# Changes at a Nanobody Interface with a YbjN Domain-Containing Protein

The target is a YbjN domain-containing protein from Jiangella, and the binder is a nanobody; each chain is numbered sequentially.

Target sequence: MTPEQQRTLDEIIAVYRRAAPAGWLRIVCRWECELEDDGEPARAMAHVLIVDDGGTLTQVQFPAPDELTFVLSDFHADLARETSSGQLSVDLLIDHDTHDLTLTEESSKMLHGDWQDSRERVHQYLDRHRDELAALAGQ

Starting nanobody, the first working design: QVQLQESGGGLVQPGGSLRLSCAASGSIANYFVKGWYRQAPGKQREPVAISLSEDFAKYAEPVKGRFTISRDNAQNKVYLQMNSLKPEDTAVYYCWLSGGTRDSQSWGQGTQVTVSS

The two are predicted to dock like this:
Amino acid sequence: MTPEQQRTLDEIIAVYRRAAPAGWLRIVCRWECELEDDGEPARAMAHVLIVDDGGTLTQVQFPAPDELTFVLSDFHADLARETSSGQLSVDLLIDHDTHDLTLTEESSKMLHGDWQDSRERVHQYLDRHRDELAALAGQ
Amino acid sequence: QVQLQESGGGLVQPGGSLRLSCAASGSIANYFVKGWYRQAPGKQREPVAISLSEDFAKYAEPVKGRFTISRDNAQNKVYLQMNSLKPEDTAVYYCWLSGGTRDSQSWGQGTQVTVSS
């Protein structure tokens, strides 16, 4: 990523952190993009938020903050233009002080009606990562 | 929520400049994301400039290099400097603030900008 792209990501993450409710532990984001022939992005997203409520871990739906709609679309399309296919998936984990970003050049599953991957990566996140999240909450 | 009122719109020749101002009825410090949208006749409202923080903003492609968003938290104002105006910039311009949740958004009433010879 360019310095400008990294700065844009840092600002996006800051908005996600400010939008998160009290007790949040981790925001789990999956974004999928395919550039159309005119260069416009087709995009699909899935998000959940992990909450530590008095030692009990819960998972809640956490839609993208509305104020980010334009910025996320522009950012994702900008990254996708650097790929040979115009097809880019983003896996982003947001913690209080750190984040983990993975970029994968691949066709979107969500845009084509295949929800199993996003269900496993995002909607089942707490069930699949409980031990890791319990360790993170203990820090 | 704060109430927003835009000003500074009007009729201007192509190549001209205008500075839009958005006055808030109260503090805007907790509205971390600030922006301007526009709506031309028969079109959907579209983003123009979105300020994500005090020193970082993203611009729609048609206005990059010509428009600059700025903010003055002390006076509870947001500005849009519009240079090198084109007929395609003709629209109603709306000020917009967000505190990071759906219920924390505020919209202005709009100000007309007309670029015509």

Structures and outcomes alike are computed, not measured: they are what a structure prediction model expects, and real binding may differ.

## L52→M + Y59→E

This candidate changes two CDR2 residues, L52→M and Y59→E, and ranks far worse than the working design, which is kept. In the working design, L52 packs against the target's E11 and V71, while Y59 only grazes F70. With both changes, neither residue has a reliably predicted position. An acid beside the aromatic F70 may suit it poorly, but the pair cannot be separated.

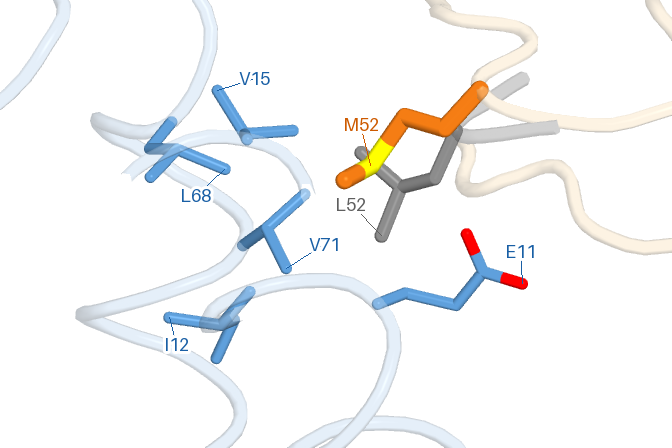
Close-up of L52→M, with the old side chain in gray, the new one in orange and target residues, including E11, L68 and V71, in blue. Here and below, any dashes link polar atoms that lie close in one sampled model; some don't hold up in repeat predictions, and the text doesn't count them.

## L52→K + K58→L

L52→K and K58→L, both in CDR2, together make a much poorer predicted binder, and the working design stands. K58 forms salt bridges with the target's E4 and D74 and also lies against V71; L52 covers E11 and V71. The model places neither replacement with confidence. Leucine at 58 cannot pair with the two acids, which probably contributes to the loss.

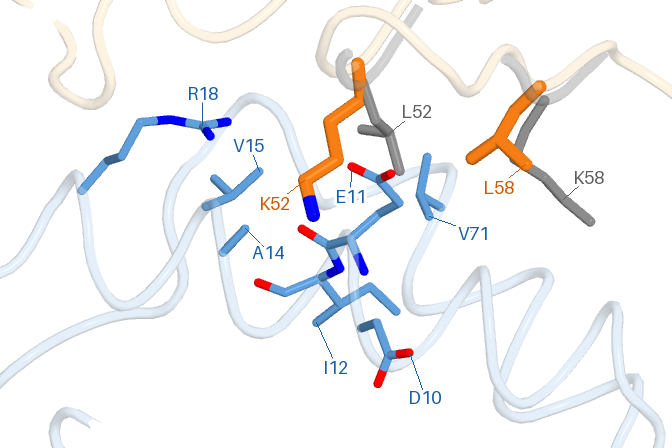
Close-up of L52→K and K58→L, laid onto the earlier design's pose, with target residues including E11, R18 and V71.

## F56→T + Y59→W

With F56→T and Y59→W, again in CDR2, the calculation strongly disfavors the candidate, so it is not carried forward. F56 spreads over the target's R7, T8 and E11, and Y59 lightly touches F70. No dependable placement emerges for either new side chain. Threonine is much smaller than phenylalanine and would likely cover less of that surface.

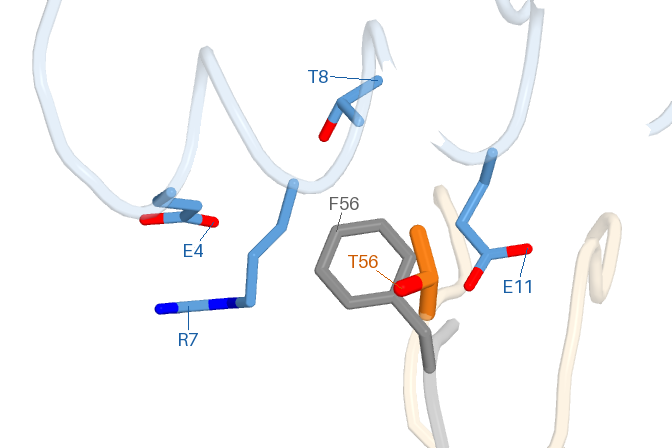
Close-up of F56→T, with the target's E4, R7, T8 and E11.

## Y59→F + R102→K

This candidate pairs Y59→F in CDR2 with R102→K in CDR3 and ranks about level with the working design, which remains in place. F59 keeps the same slight contact with the target's F70. R102 has a salt bridge with D66, but K102 has no lasting contact, even though the positive charge is retained. Elsewhere, L52 gains packing on L68 and K58 loses its salt bridge with E4. These contacts may roughly offset one another.

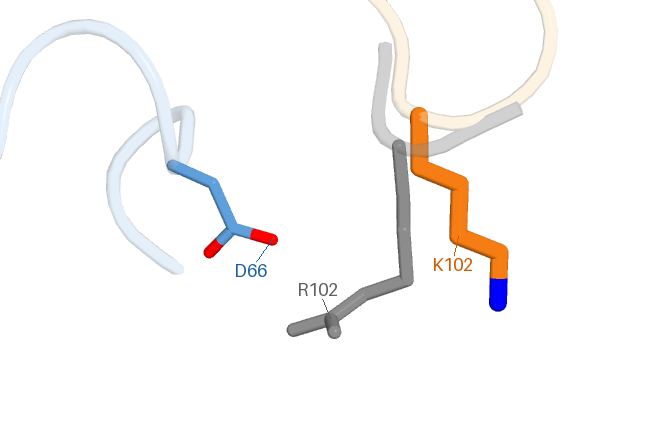
Close-up of R102→K, with the target's D66.

## L52→P + S98→P

L52→P in CDR2 and S98→P in CDR3 bring a large predicted loss, and the working design is unchanged. L52 packs on the target's E11 and V71; S98 both hydrogen-bonds to E67 and packs against it. Neither proline is positioned reliably. Proline lacks serine's hydroxyl, so the polar contact with E67 would probably be lost at 98.

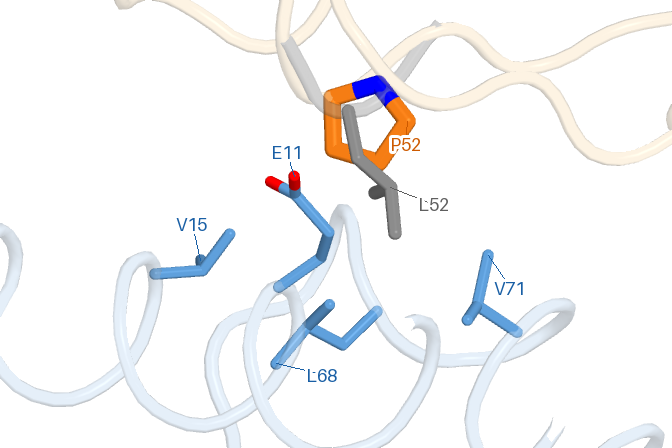
Close-up of L52→P, laid onto the earlier design's pose, with the target's E11, V15, L68 and V71.

## S53→K + G100→W

S53→K in CDR2 and G100→W in CDR3 make a far worse-ranked candidate, which is dropped. S53 hydrogen-bonds to the target's E11, and the backbone of G100 does the same with E67. Once changed, both positions lack a trustworthy predicted pose. Tryptophan is very large where glycine has no side chain at all, so crowding is a plausible cause.

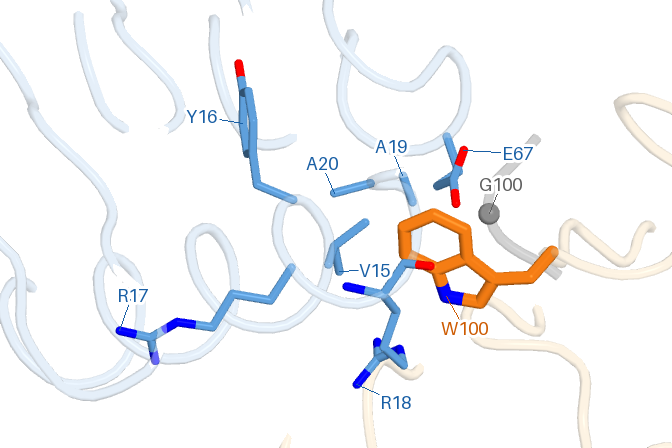
Close-up of G100→W, laid onto the earlier design's pose, with target residues including V15, R18, A19 and E67.

## I50→N + F56→L

Two CDR2 changes, I50→N and F56→L, leave a much poorer predicted binder, and the working design holds. I50 packs on the target's V71, and F56 covers R7, T8 and E11. The prediction gives no firm position for either replacement. Polar asparagine is probably a weak match for nonpolar V71, though F56→L may share in the loss.

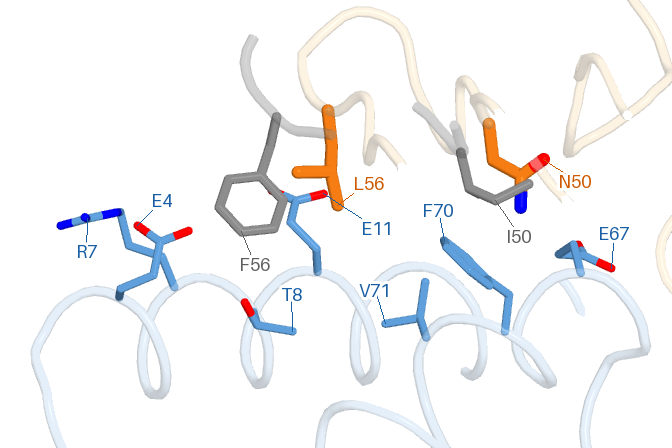
Close-up of I50→N and F56→L, with target residues including T8, E11, F70 and V71.

## S98→K + T101→L

In CDR3, S98→K and T101→L are together heavily disfavored by the calculation, and neither is carried forward. S98 hydrogen-bonds to and packs on the target's E67, which T101 meets only at its edge. Both new side chains are left without a confident placement. Lysine's charge is opposite to that of E67, so charge alone does not explain this result.

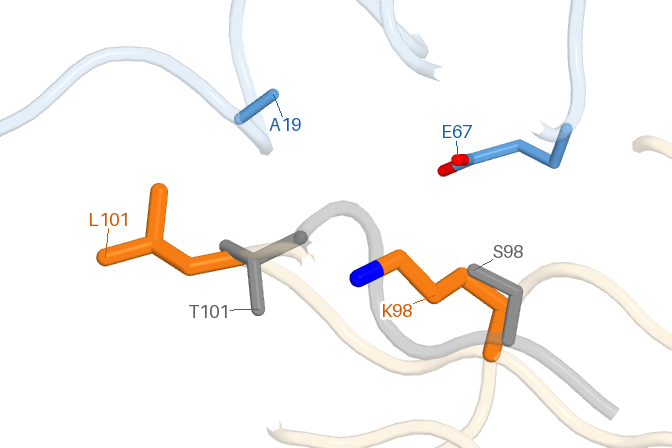
Close-up of S98→K and T101→L, with the target's A19 and E67.

## K58→T + S98→N

K58→T in CDR2 and S98→N in CDR3 give a candidate that ranks far worse, so the working design stays. T58 still packs on the target's V71 but loses the salt bridges with E4 and D74, as an uncharged side chain must. N98 keeps the hydrogen bond to E67 without the packing. Nearby, the backbone hydrogen bond from G100 to E67 disappears, I50 moves from V71 to E67 and F70, and L52 trades E11 for E67. The lost charge pairing probably matters, but the shifted loops may too.

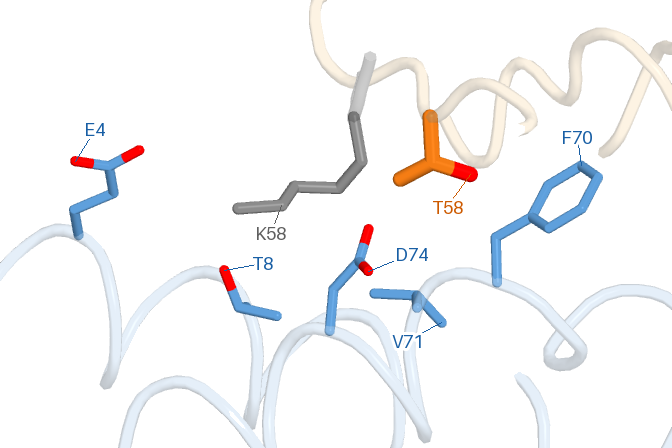
Close-up of K58→T, with the target's E4, T8, F70, V71 and D74.

## Y59→S + G100→N

Y59→S in CDR2 and G100→N in CDR3 make a better predicted binder, and this candidate becomes the working design. S59 touches the target's F70 as lightly as Y59 did. N100 gives up the backbone hydrogen bond to E67 and instead brushes R18, A19 and E67. I50 now packs on F70 rather than V71, L52 adds V15 and L68, and D55 loses its salt bridge with R7 along with its unfavorable closeness to E11. The added nonpolar packing by L52 may explain the gain, which belongs to the pair.

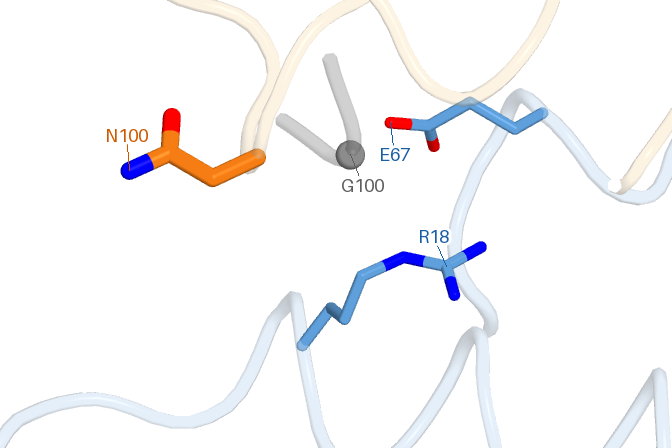
Close-up of G100→N, with the target's R18 and E67.

## D55→T + R102→P

D55→T in CDR2 and R102→P in CDR3 rank better than the working design and replace it. D55 had only a marginal contact with the target's R7, and T55 has a similarly slight one with E11. P102 gives up the salt bridge between R102 and D66 and finds no steady partner. Meanwhile, N100 gains a hydrogen bond to R18. Removing an acid from the neighborhood of acidic E11 may help, but the two changes were not tested apart.

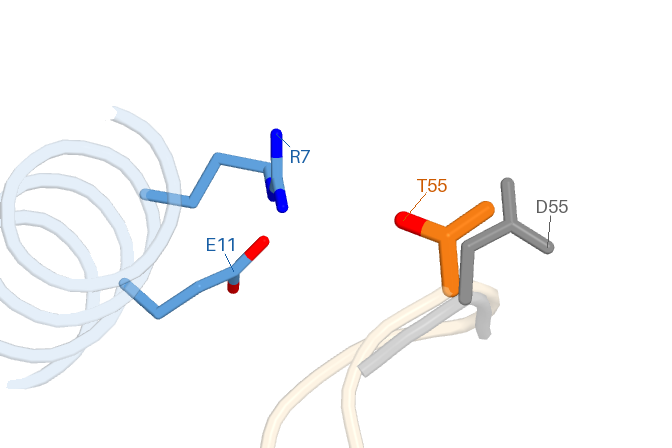
Close-up of D55→T, with the target's R7 and E11.

## F32→Y + S53→F

F32→Y in CDR1 and S53→F in CDR2 cause a large predicted loss, and the working design is retained. F32 packs on the target's R18, and S53 hydrogen-bonds to E11. Neither tyrosine nor phenylalanine settles into a reliable position. The side chain of F53 cannot hydrogen-bond to E11, a likely part of the problem.

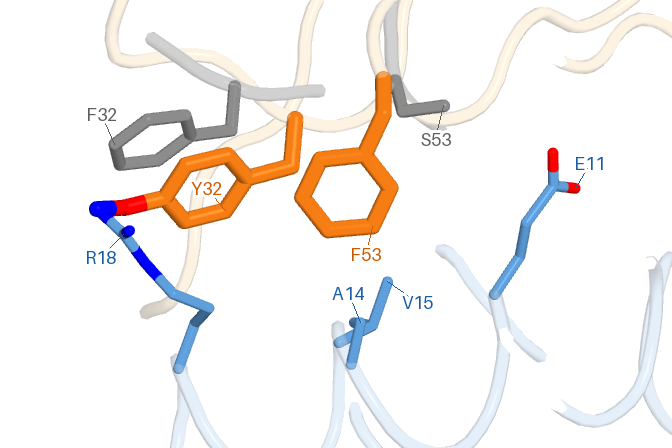
Close-up of F32→Y and S53→F, with the target's E11, A14, V15 and R18.

## S59→Y + N100→G

S59→Y in CDR2 and N100→G in CDR3 restore the starting residues at both positions, and the result is a far poorer predicted binder; S59 and N100 stay. Y59 still only skims the target's F70. G100 recovers its backbone hydrogen bond to E67 but loses N100's hydrogen bond to, and packing on, R18. P47 and I50 also lose packing on T69, and I50 leaves F70. New contacts from V33 to V15, T55 to R7 and K58 to D74 do not make up for this. Glycine has no side chain to reach R18, which probably accounts for some of the drop.

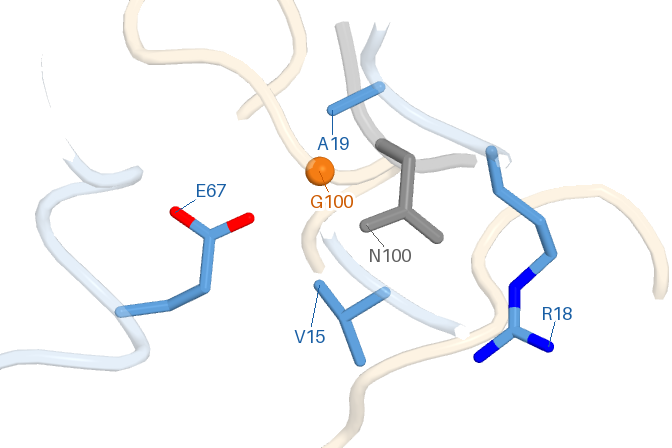
Close-up of N100→G, with the target's V15, R18, A19 and E67.

## L52→F + Q105→Y

L52→F in CDR2 and Q105→Y in CDR3 are strongly disfavored together, and the working design continues. L52 now packs on the target's E11, V15, L68 and V71, and its backbone hydrogen-bonds to R18; Q105 merely skirts E67. The model is unsure where both aromatic replacements belong. Phenylalanine is nonpolar too, so its greater bulk is the likelier difficulty at 52.

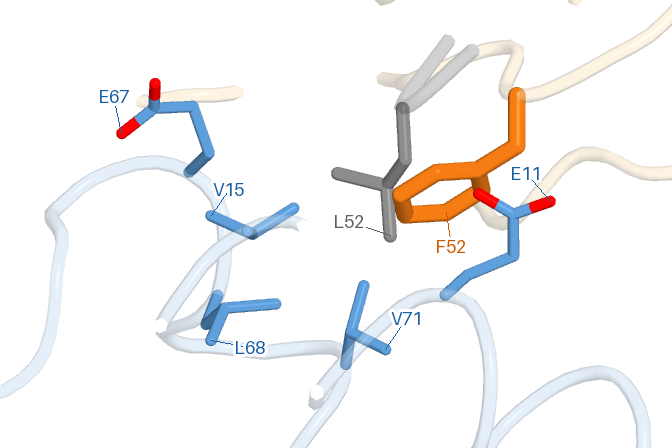
Close-up of L52→F, with the target's E11, V15, E67, L68 and V71.

## L52→D + S98→F

With L52→D in CDR2 and S98→F in CDR3, the candidate ranks far worse and is set aside. L52 sits among the target's V15, L68 and V71 beside E11, while S98 hydrogen-bonds to and packs on E67. Neither replacement has a convincing predicted pose. Aspartate would put a negative charge near E11 and among nonpolar side chains, a probable mismatch.

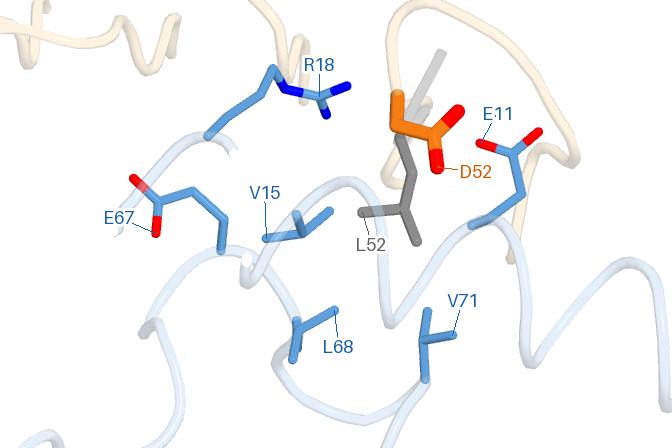
Close-up of L52→D, laid onto the earlier design's pose, with target residues including E11, V15, L68 and V71.

## The design after the last candidate

The best design overall is the working design formed by D55→T + R102→P on top of Y59→S + G100→N. It ranks far better than the start, and its interface is predicted with confidence.

Final nanobody: QVQLQESGGGLVQPGGSLRLSCAASGSIANYFVKGWYRQAPGKQREPVAISLSETFAKSAEPVKGRFTISRDNAQNKVYLQMNSLKPEDTAVYYCWLSGNTPDSQSWGQGTQVTVSS

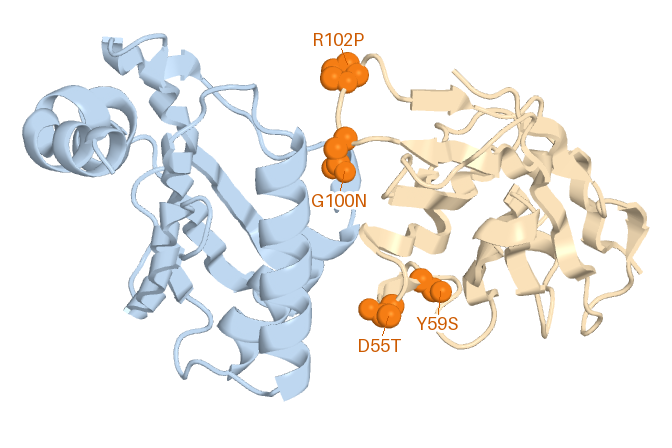
The whole final complex, with the target in pale blue, the binder in pale orange and the side chains that differ from the start as orange spheres.

## What this target wants from a binder

The predictions favor a nonpolar CDR2 core against the target's V15, L68, T69, F70 and V71. Leucine is the best residue tried at 52: M, K, P, F and D all accompany large losses, though always alongside a second change. I50 belongs to the same core, and its one replacement, asparagine, fares badly in a pair. F56 covers T8 and E11, where neither threonine nor leucine succeeds in the pairs tried.

Around this core, the predictions favor polar or charged side chains that match their partners. K58 suits acidic E4, S53 suits E11, and a small serine at 98 suits E67; every replacement tried at these positions belongs to a much poorer candidate. At 100, asparagine, which reaches R18 in the final design, looks preferable to glycine or tryptophan, although its gain and the loss on reversal both came with changes at 59. F32 also packs on R18, and V33 and W96 pack on E67.

Some contacts seem dispensable. The salt bridge from R102 to D66 is absent from a candidate that ranks level and from one that ranks better, and D55 can give way to threonine in the latter. The predictions advise against bulk at 100, and against acids at 52 and perhaps 55, close to E11. Because every candidate carried two changes, these remain leads to test one at a time.